Mutational analysis of a nanobody designed against a Streptomyces epimerase/dehydratase

A loop phenylalanine, next in sequence to an aspartate, marks a site that also takes in a pair of arginines and several hydrophobic strand residues. The target is an NAD-dependent epimerase/dehydratase family protein from Streptomyces, and the binder is a 116-residue nanobody. All structures and binding effects described here are predicted by computation, not measured.

Target sequence: MPDTHSTATPAIPRRALVTGAAGFIGSHLAQTLAQAGTTVIGVDRRDPTRDQTAAANLAPLHGLPGYLHITADLLNCAIDPLLFDADAIFHLAGIPGVRPSWGPQFSEYVNANILATQRLLDAATRMRVPRLVVASSSSV

Starting nanobody: QVQLVESGGGLVQPGGRLRLSCAASGFTISYAFVQWYRQSPGTERELVAAILVAVDAIDYGDSVKGRFTISRDNAKTTVYLEMNSLKPEDTATYYCSADGRKRIYWGRGTQVTVSS

Here is the predicted structure of the unmutated complex.
Amino acid sequence: MPDTHSTATPAIPRRALVTGAAGFIGSHLAQTLAQAGTTVIGVDRRDPTRDQTAAANLAPLHGLPGYLHITADLLNCAIDPLLFDADAIFHLAGIPGVRPSWGPQFSEYVNANILATQRLLDAATRMRVPRLVVASSSSV
Amino acid sequence: QVQLVESGGGLVQPGGRLRLSCAASGFTISYAFVQWYRQSPGTERELVAAILVAVDAIDYGDSVKGRFTISRDNAKTTVYLEMNSLKPEDTATYYCSADGRKRIYWGRGTQVTVSS
Repeated sequence: MPDTHSTATPAIPRRALVTGAAGFIGSHLAQTLAQAGTTVIGVDRRDPTRDQTAAANLAPLHGLPGYLHITADLLNCAIDPLLFDADAIFHLAGIPGVRPSWGPQFSEYVNANILATQRLLDAATRMRVPRLVVASSSSV
Repeated sequence: QVQLVESGGGLVQPGGRLRLSCAASGFTISYAFVQWYRQSPGTERELVAAILVAVDAIDYGDSVKGRFTISRDNAKTTVYLEMNSLKPEDTATYYCSADGRKRIYWGRGTQVTVSS
């Protein structure tokens, strides 16, 4: 019955943004949410036409009902439109899978992730998103 | 009161064209996540096309990519599905849905039949 879709349980978000969606954790979370009936907007700066790991992670999401993938950088994209009527944000962008190196490049990586998170938090406040889950890691 | 009404279905020969419309009333589509699905009897619902209107982010199902085009007209509160190079396998009931204003809305569907 296509007309009964609005009665999902309160614990399952109706609409969610998943950042880092082309990563291992983000893509699996996005798939699980979409299969449970959540509308999932996935965002990640990695371009799957140029990044084979991102493409492999996103392959199960291709054509999956309820999932839409956006290749964009949180540092400079318009975040507010991605959050209209969102019930939850799962912020997974910036979780290290494999660190490229120690030193100044790692510091720039960390600073960019902090700024992206700040922009996302500001947008979440403006758009009154009720739930934000931020992944963190001690393996910086 | 939100309504979605699909139109534009019909009978067409293989290789033909149709344009489906999903007209929204009581609902601004400017920020909506709108999807077209299709379903044949005895099968599961298949994603055909999706658009996040606010940013014009678009995706297509594999079976229709390159043949179908989704578009929108915010002033008419309408999302379109332009279907080209139609095949008998495209025969189905086509539904639109819109996810906005804290719930998901569905249309009643429009039949597309591709037959020689």

Numbering is sequential along each chain and follows no antibody scheme. Mutated residues always belong to the binder, and the partners they touch belong to the target. Initially, binder Phe33 rests on target Thr39, Gly66 and Leu68, CDR2 covers a hydrophobic patch, and CDR3 meets Arg14 and Arg15. Each trial modifies the running best, which begins as this design.

Trial 1 changes Tyr31 to Trp in CDR1 and Val55 to Ser in CDR2. The tyrosine lies against target Phe84, and the valine against Pro81 and Leu82. Relative to the running best, the pair is likely detrimental to binding. Trp31 keeps Phe84 and adds a backbone hydrogen bond to Arg15, but Ser55 only grazes the patch. Lost hydrophobic packing may outweigh the contacts gained.

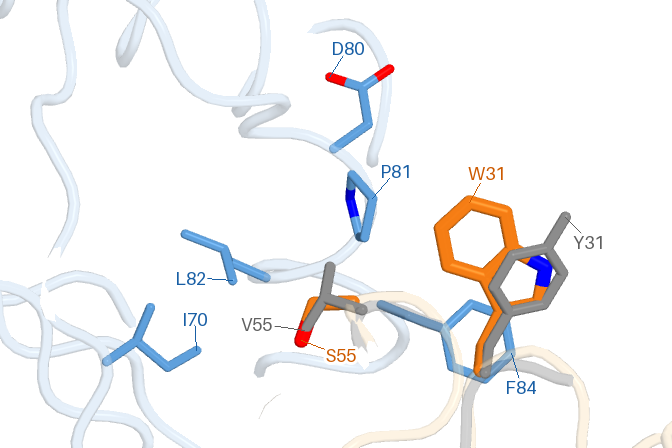
Tyr31 to Trp and Val55 to Ser near target Pro81, Leu82 and Phe84, with old side chains gray, new ones orange and target residues blue. Dashes in these pictures mark polar contacts in a single prediction; only those that persist from model to model count as bonds in the text.

Trial 2 changes Gly100 to Val, Lys102 to Phe and Ile104 to Thr in CDR3. Lys102 makes a backbone hydrogen bond to target Arg14, while the others hardly reach the target. When binding is evaluated computationally, the combination hurts it. Phe102 keeps that bond and leans on Asp85, and Thr104 hydrogen-bonds to Arg14. Nonpolar side chains at 100 and 102 may be poor neighbors for acidic Asp85.

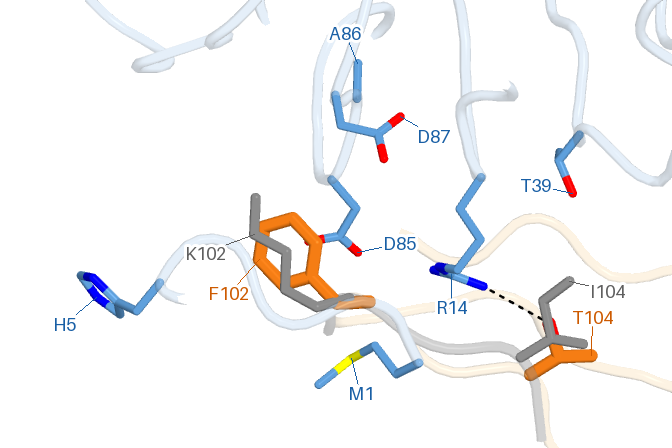
Lys102 to Phe and Ile104 to Thr near target Arg14, Thr39 and Asp85.

Trial 3 changes Ala57 to Leu and Ile58 to Glu in CDR2, and Arg103 to Leu in CDR3. Ala57 sits against target Ile70, while the others brush Leu68 and Arg14, respectively. Introducing them brings a steep decline in predicted binding. No reliable bound structure emerges, so crowding at position 57 is only a possibility.

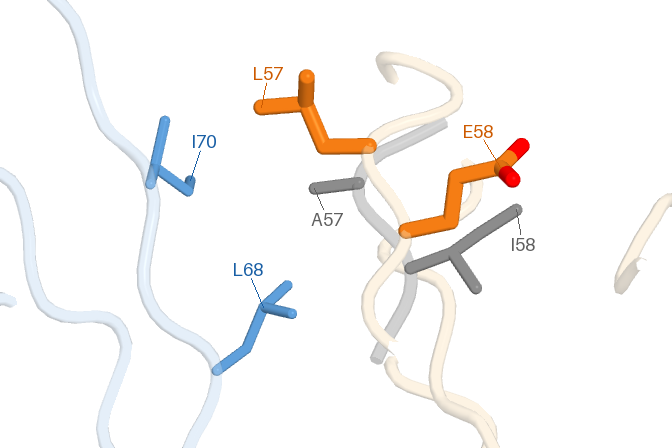
Ala57 to Leu and Ile58 to Glu beside target Leu68 and Ile70.

Trial 4 changes Gly100 to Arg and Ile104 to Lys. The glycine grazes target Arg14 and Asp85, and the isoleucine grazes Thr39. The pair is likely an improvement and is carried forward. Arg100 forms a salt bridge with Asp85 and Lys104 stays peripheral, while binder Asp99 loses its salt bridge to Arg14. The new charge pair is the plausible source of the gain, although neither mutation is tested alone.

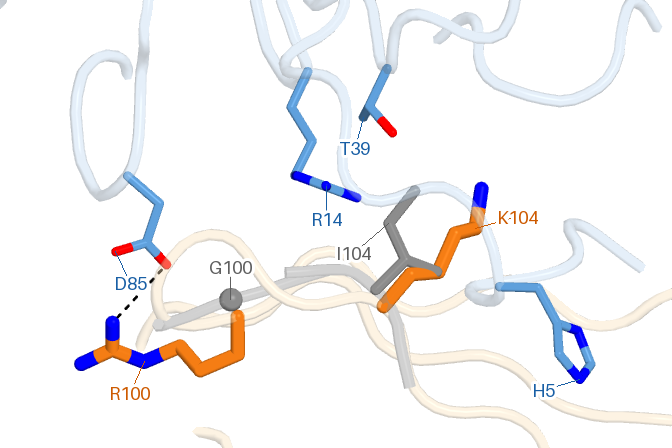
Gly100 to Arg and Ile104 to Lys near target Arg14, Thr39 and Asp85.

Trial 5 changes Leu52 to Tyr in CDR2, and Asp99 to Arg and Lys102 to Leu in CDR3. Leu52 contacts target Ile41, Asp99 now has a salt bridge to Arg15 and a hydrogen bond to Thr39, and Lys102 meets Arg14 and Asp85. The variant's predicted affinity decreases sharply. Tyr52 adds hydrogen bonds to Arg15 and the Pro81 backbone, whereas Arg99 keeps Thr39 but loses Arg15. A positive charge beside the target's arginines is probably costly.

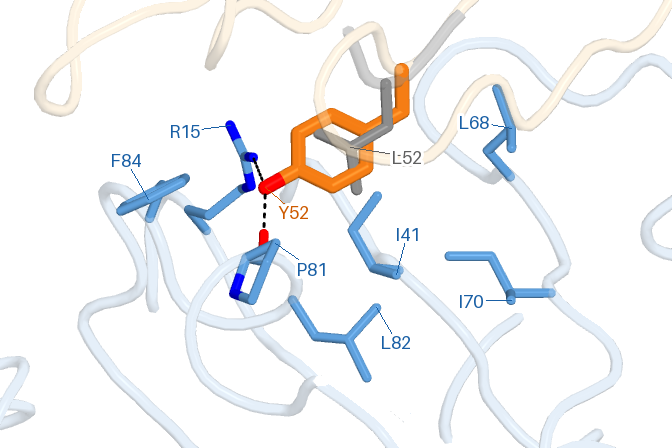
Leu52 to Tyr among target Arg15, Ile41 and Pro81.

Trial 6 changes Phe33 to Trp in CDR1 and Val55 to Met. Phe33 lies across target Thr39, Ile41, Gly66 and Leu68, and Val55 covers Pro81 and Leu82. Against the running best, the variant loses heavily on modelled affinity. The binder cannot be placed with confidence, perhaps because one or both positions lack room for a larger side chain.

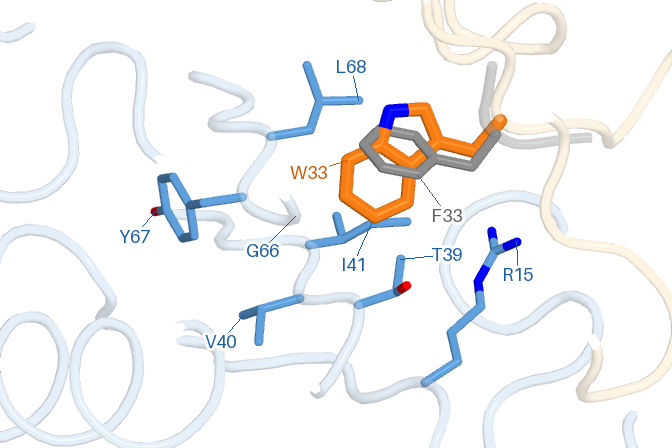
Phe33 to Trp among target Thr39, Ile41, Gly66 and Leu68.

Trial 7 changes Tyr31 to Val, Ala57 to Ile and Arg103 to Trp. Tyr31 contacts target Phe84, Ala57 contacts Leu68 and Ile70, and Arg103 skims Arg14. The set is likely very detrimental to binding relative to the running best. Each new residue keeps the same partners, so the contacts do not explain the loss, though trial 3 also enlarges position 57.

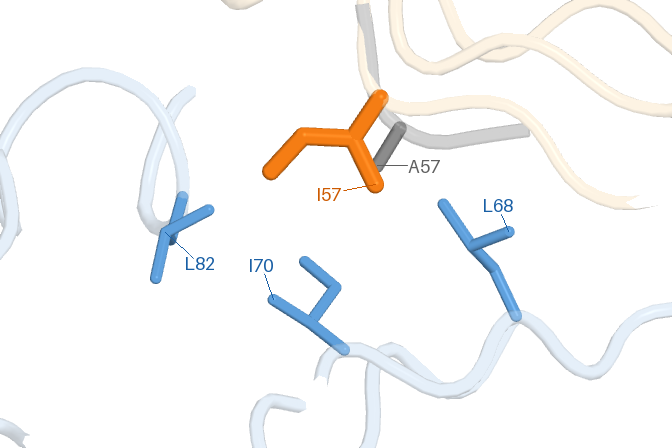
Ala57 to Ile beside target Leu68, Ile70 and Leu82.

Trial 8 changes Ala50 to Gly in CDR2 and Asp99 to Tyr. Ala50 just reaches target Leu68, and Asp99 bonds to Arg15 and Thr39. In the computed evaluation, the pair hurts binding badly. Tyr99 spreads over Arg14, Arg15, Thr39 and Asp85 without the salt bridge or hydrogen bonds, suggesting that broad packing cannot replace the carboxylate.

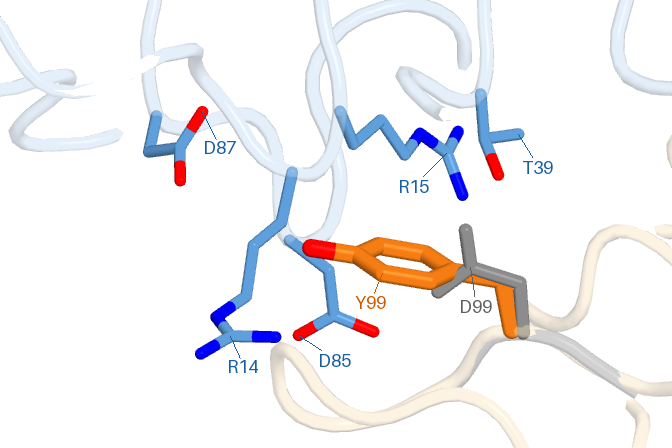
Asp99 to Tyr among target Arg14, Arg15, Thr39 and Asp85.

Trial 9 changes Ala50 to Trp, Asp99 to Arg and Lys102 to His. Ala50 borders target Leu68, Asp99 holds Arg15 and Thr39, and Lys102 touches Arg14 and Asp85. The result is a large decline in expected binding, with no dependable model of the complex. Charge reversal at 99 and bulk at 50 are both plausible causes.

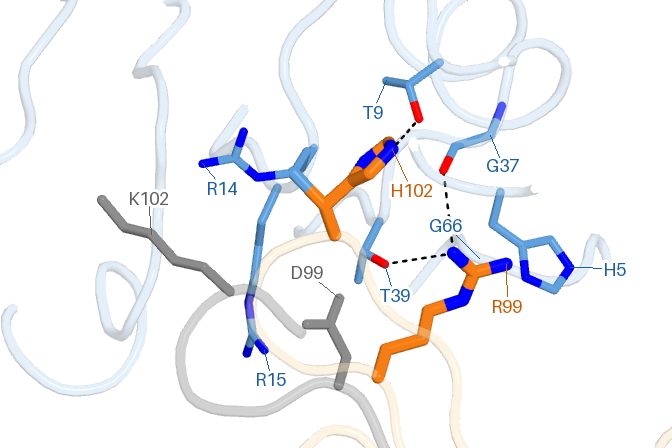
Asp99 to Arg and Lys102 to His near target Arg14, Arg15 and Thr39.

Trial 10 changes Ile58 to Arg and, in CDR3, Arg101 to Gln. Ile58 brushes target Leu68, and Arg101 makes a backbone hydrogen bond to Asp85. The pair is likely a wash, and the running best stays. Both contacts persist, probably because neither depends much on the side chain.

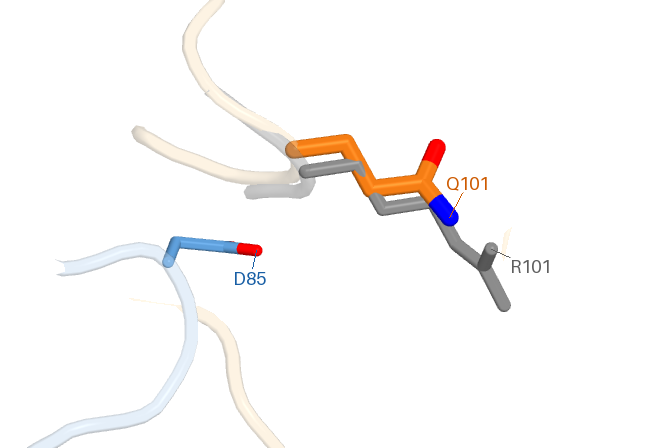
Arg101 to Gln beside target Asp85.

Trial 11 changes Val55 to Lys and Lys102 to Arg. The valine covers target Pro81 and Leu82, and Lys102 meets Arg14 and Asp85. The variant's computed affinity decreases. Arg102 adds hydrogen bonds to the Asp85 and Ala86 backbone and reaches Asp87. Lys55 keeps the valine's partners, but its charge on a nonpolar surface may cost more than those additions return.

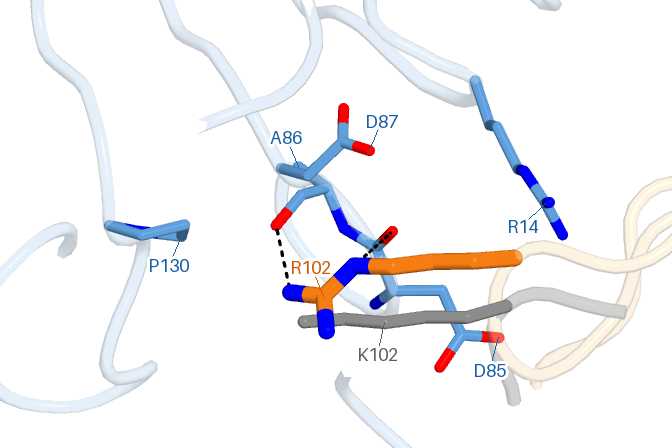
Lys102 to Arg near target Arg14, Asp85, Ala86 and Asp87.

Trial 12 changes Tyr31 to Ser and Arg100 to Tyr. Tyr31 rests on target Phe84, and Arg100 pairs with Asp85. Against the running best, the variant loses on predicted affinity. Ser31 still contacts Phe84, but Tyr100 hardly meets Asp85, and binder Asp99 loses its backbone hydrogen bond to Arg15. This is consistent with a useful salt bridge at 100.

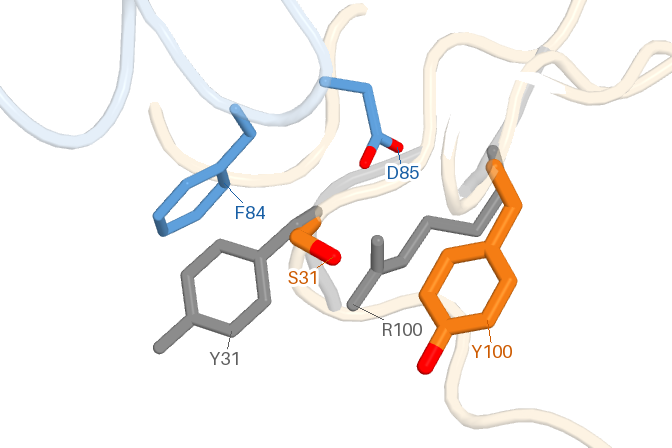
Tyr31 to Ser and Arg100 to Tyr beside target Phe84 and Asp85.

Trial 13 changes Ala57 to Phe and Lys102 to Thr. Ala57 lies on target Leu68 and Ile70, and Lys102 touches Arg14 and Asp85. Relative to the running best, the pair is likely highly detrimental to binding. No trustworthy bound arrangement is found. Leucine, isoleucine and phenylalanine at 57 all accompany large losses, which suggests limited space.

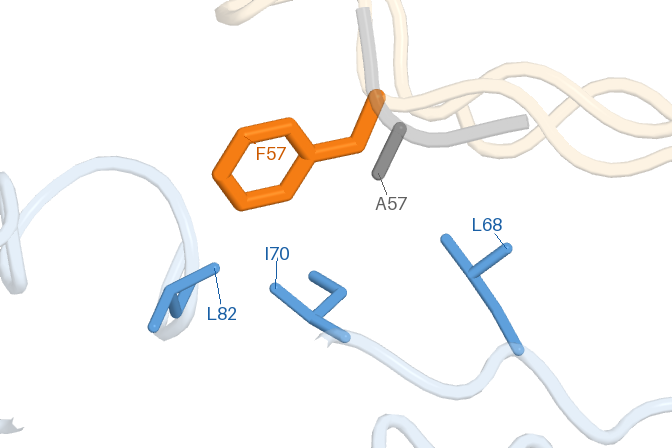
Ala57 to Phe beside target Leu68, Ile70 and Leu82.

Trial 14 changes Leu52 to Phe and Ala54 to Ile, CDR2 residues that contact target Ile41 and Pro81, respectively. Evaluated in the model, the pair hurts binding. Both contacts remain and Phe52 also reaches Leu82, so the contacts offer no clear reason. The extra bulk may simply fit less well.

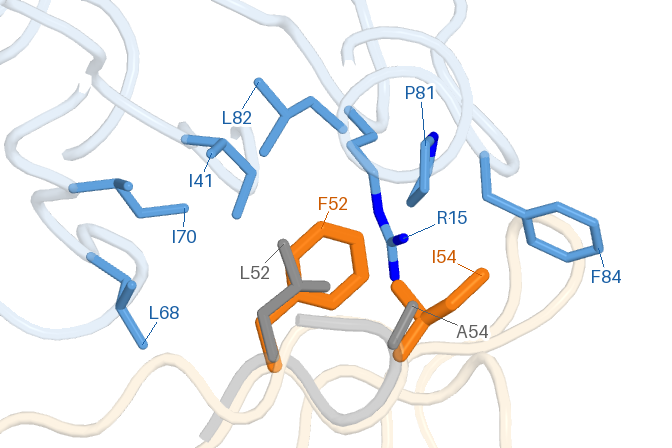
Leu52 to Phe and Ala54 to Ile near target Ile41, Pro81 and Leu82.

Trial 15 changes Asp99 to Tyr and Arg103 to Tyr. Asp99 bonds to target Arg15 and Thr39, while Arg103 skims Arg14. Introducing both gives a decline in predicted binding. Tyr103 stays marginal, and Tyr99 lies against Arg14, Arg15 and Asp85. Loss of the aspartate's polar bonds is again the probable cause.

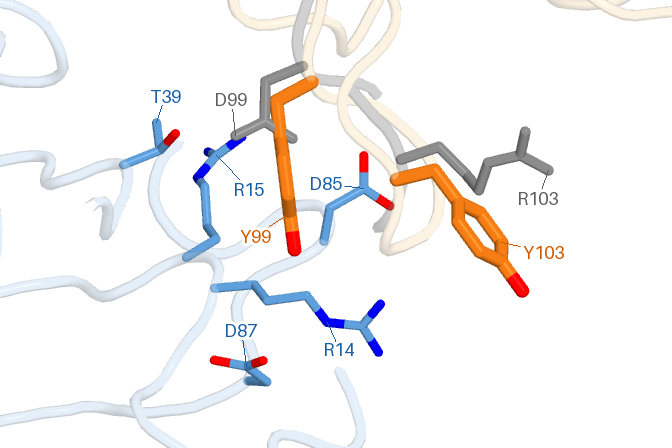
Asp99 to Tyr and Arg103 to Tyr near target Arg14, Arg15 and Asp85.

Trial 16 changes Tyr31 to Gly and Ile58 to Thr. Tyr31 rests on target Phe84, and Ile58 brushes Leu68. The pair is likely an improvement and joins the running best. Gly31 gives up Phe84 and makes a backbone hydrogen bond to Arg15, while Thr58 remains peripheral. Glycine may let CDR1 settle more comfortably, but Trp31 makes the same bond in trial 1, so that bond does not guarantee a gain.

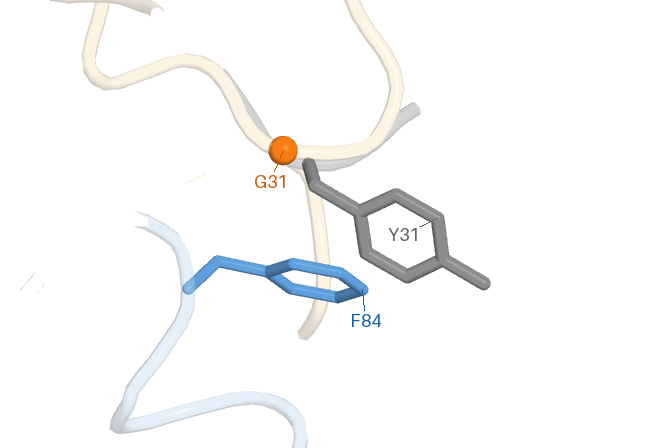
Tyr31 to Gly beside target Phe84.

Trial 17 changes Gly31 to Leu and, in CDR2, Asp59 to Gly. Gly31 bonds to target Arg15, and Asp59 just reaches Leu68. The variant's modelled affinity decreases greatly. Leu31 trades Arg15 for Phe84 and the nanobody shifts: its Phe33 loses Ile41 and Gly66, and its Gln35 loses a hydrogen bond to the Gly66 backbone. Either mutation could drive the shift, which probably accounts for the loss.

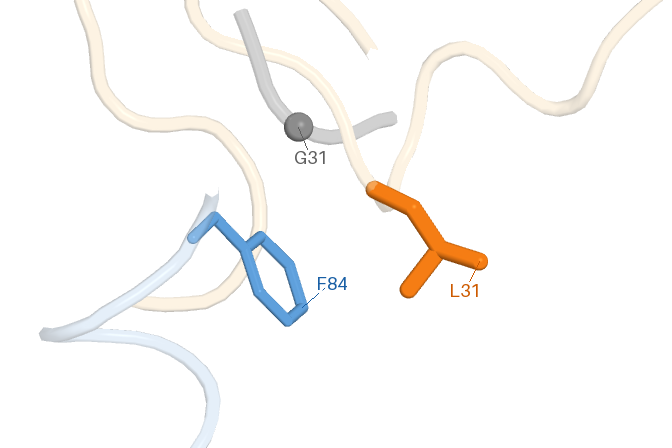
Gly31 to Leu beside target Phe84.

Trial 18 changes Ser30 to Asp in CDR1, Ala50 to Val and Lys104 to Ile. Ser30 has no stable target contact, while Ala50 grazes Leu68 and Lys104 grazes Arg14. Against the running best, the variant wins on predicted affinity and is kept. Val50 now packs against Leu68, and Asp30 and Ile104 stay peripheral. Binder Lys102 exchanges its backbone bond to Arg14 for a salt bridge with Asp87. Valine plausibly fills a small gap, though its contribution is not isolated.

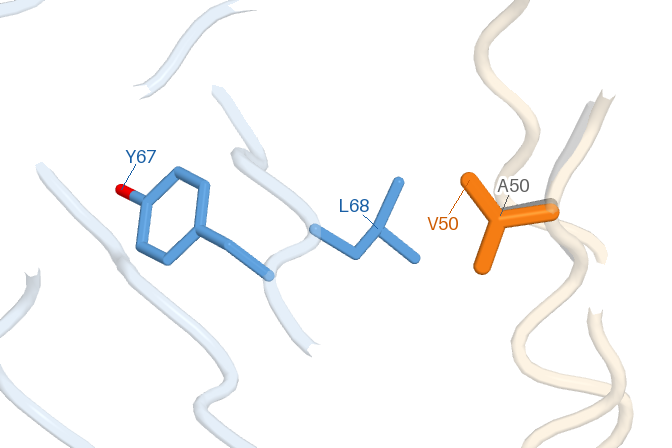
Ala50 to Val beside target Tyr67 and Leu68.

The trial 18 design is the overall best, with a confidently modelled interface and far better predicted binding than the start. It carries Ser30 to Asp, Tyr31 to Gly, Ala50 to Val, Ile58 to Thr and Gly100 to Arg, with position 104 back to isoleucine.

Final nanobody: QVQLVESGGGLVQPGGRLRLSCAASGFTIDGAFVQWYRQSPGTERELVAVILVAVDATDYGDSVKGRFTISRDNAKTTVYLEMNSLKPEDTATYYCSADRRKRIYWGRGTQVTVSS

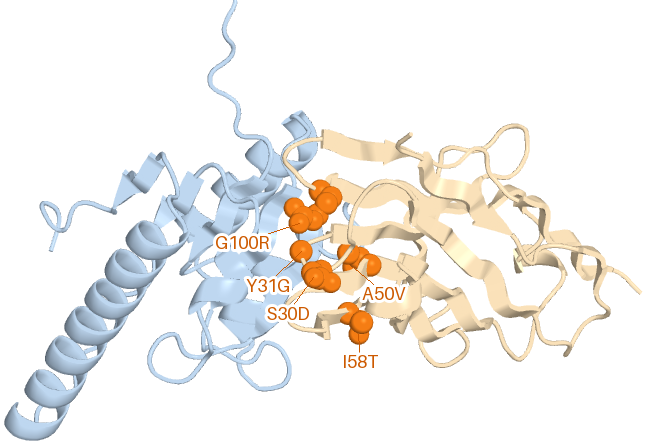
The final complex, with the target pale blue, the binder pale orange and side chains that differ from the start as orange spheres.

Because every trial combines mutations, the preferences of single positions are inferred. The predictions favor a closely fitted hydrophobic face, with binder Phe33 across target Thr39, Ile41 and Gly66 through Leu68. Around it, they favor compact aliphatic residues: Val50 on Leu68, Leu52 on Ile41, Ala54 and Val55 on the Pro81 loop, and Ala57 on Ile70. At binder position 31, glycine bonded to Arg15 appears preferable to a side chain on Phe84. Binder Gln35, Tyr37, Leu47 and Asp62 contact the target loop from His62 to Gly66 but are never varied.

In CDR3, the predictions favor complementary charges: binder Asp99 against target Arg14 and Arg15, Arg100 against Asp85, and Lys102 against Asp87. They disfavor replacing those charged residues, adding bulk at 33, 52, 54 or 57, and placing a polar or long side chain at 55, even when the variant gains contacts.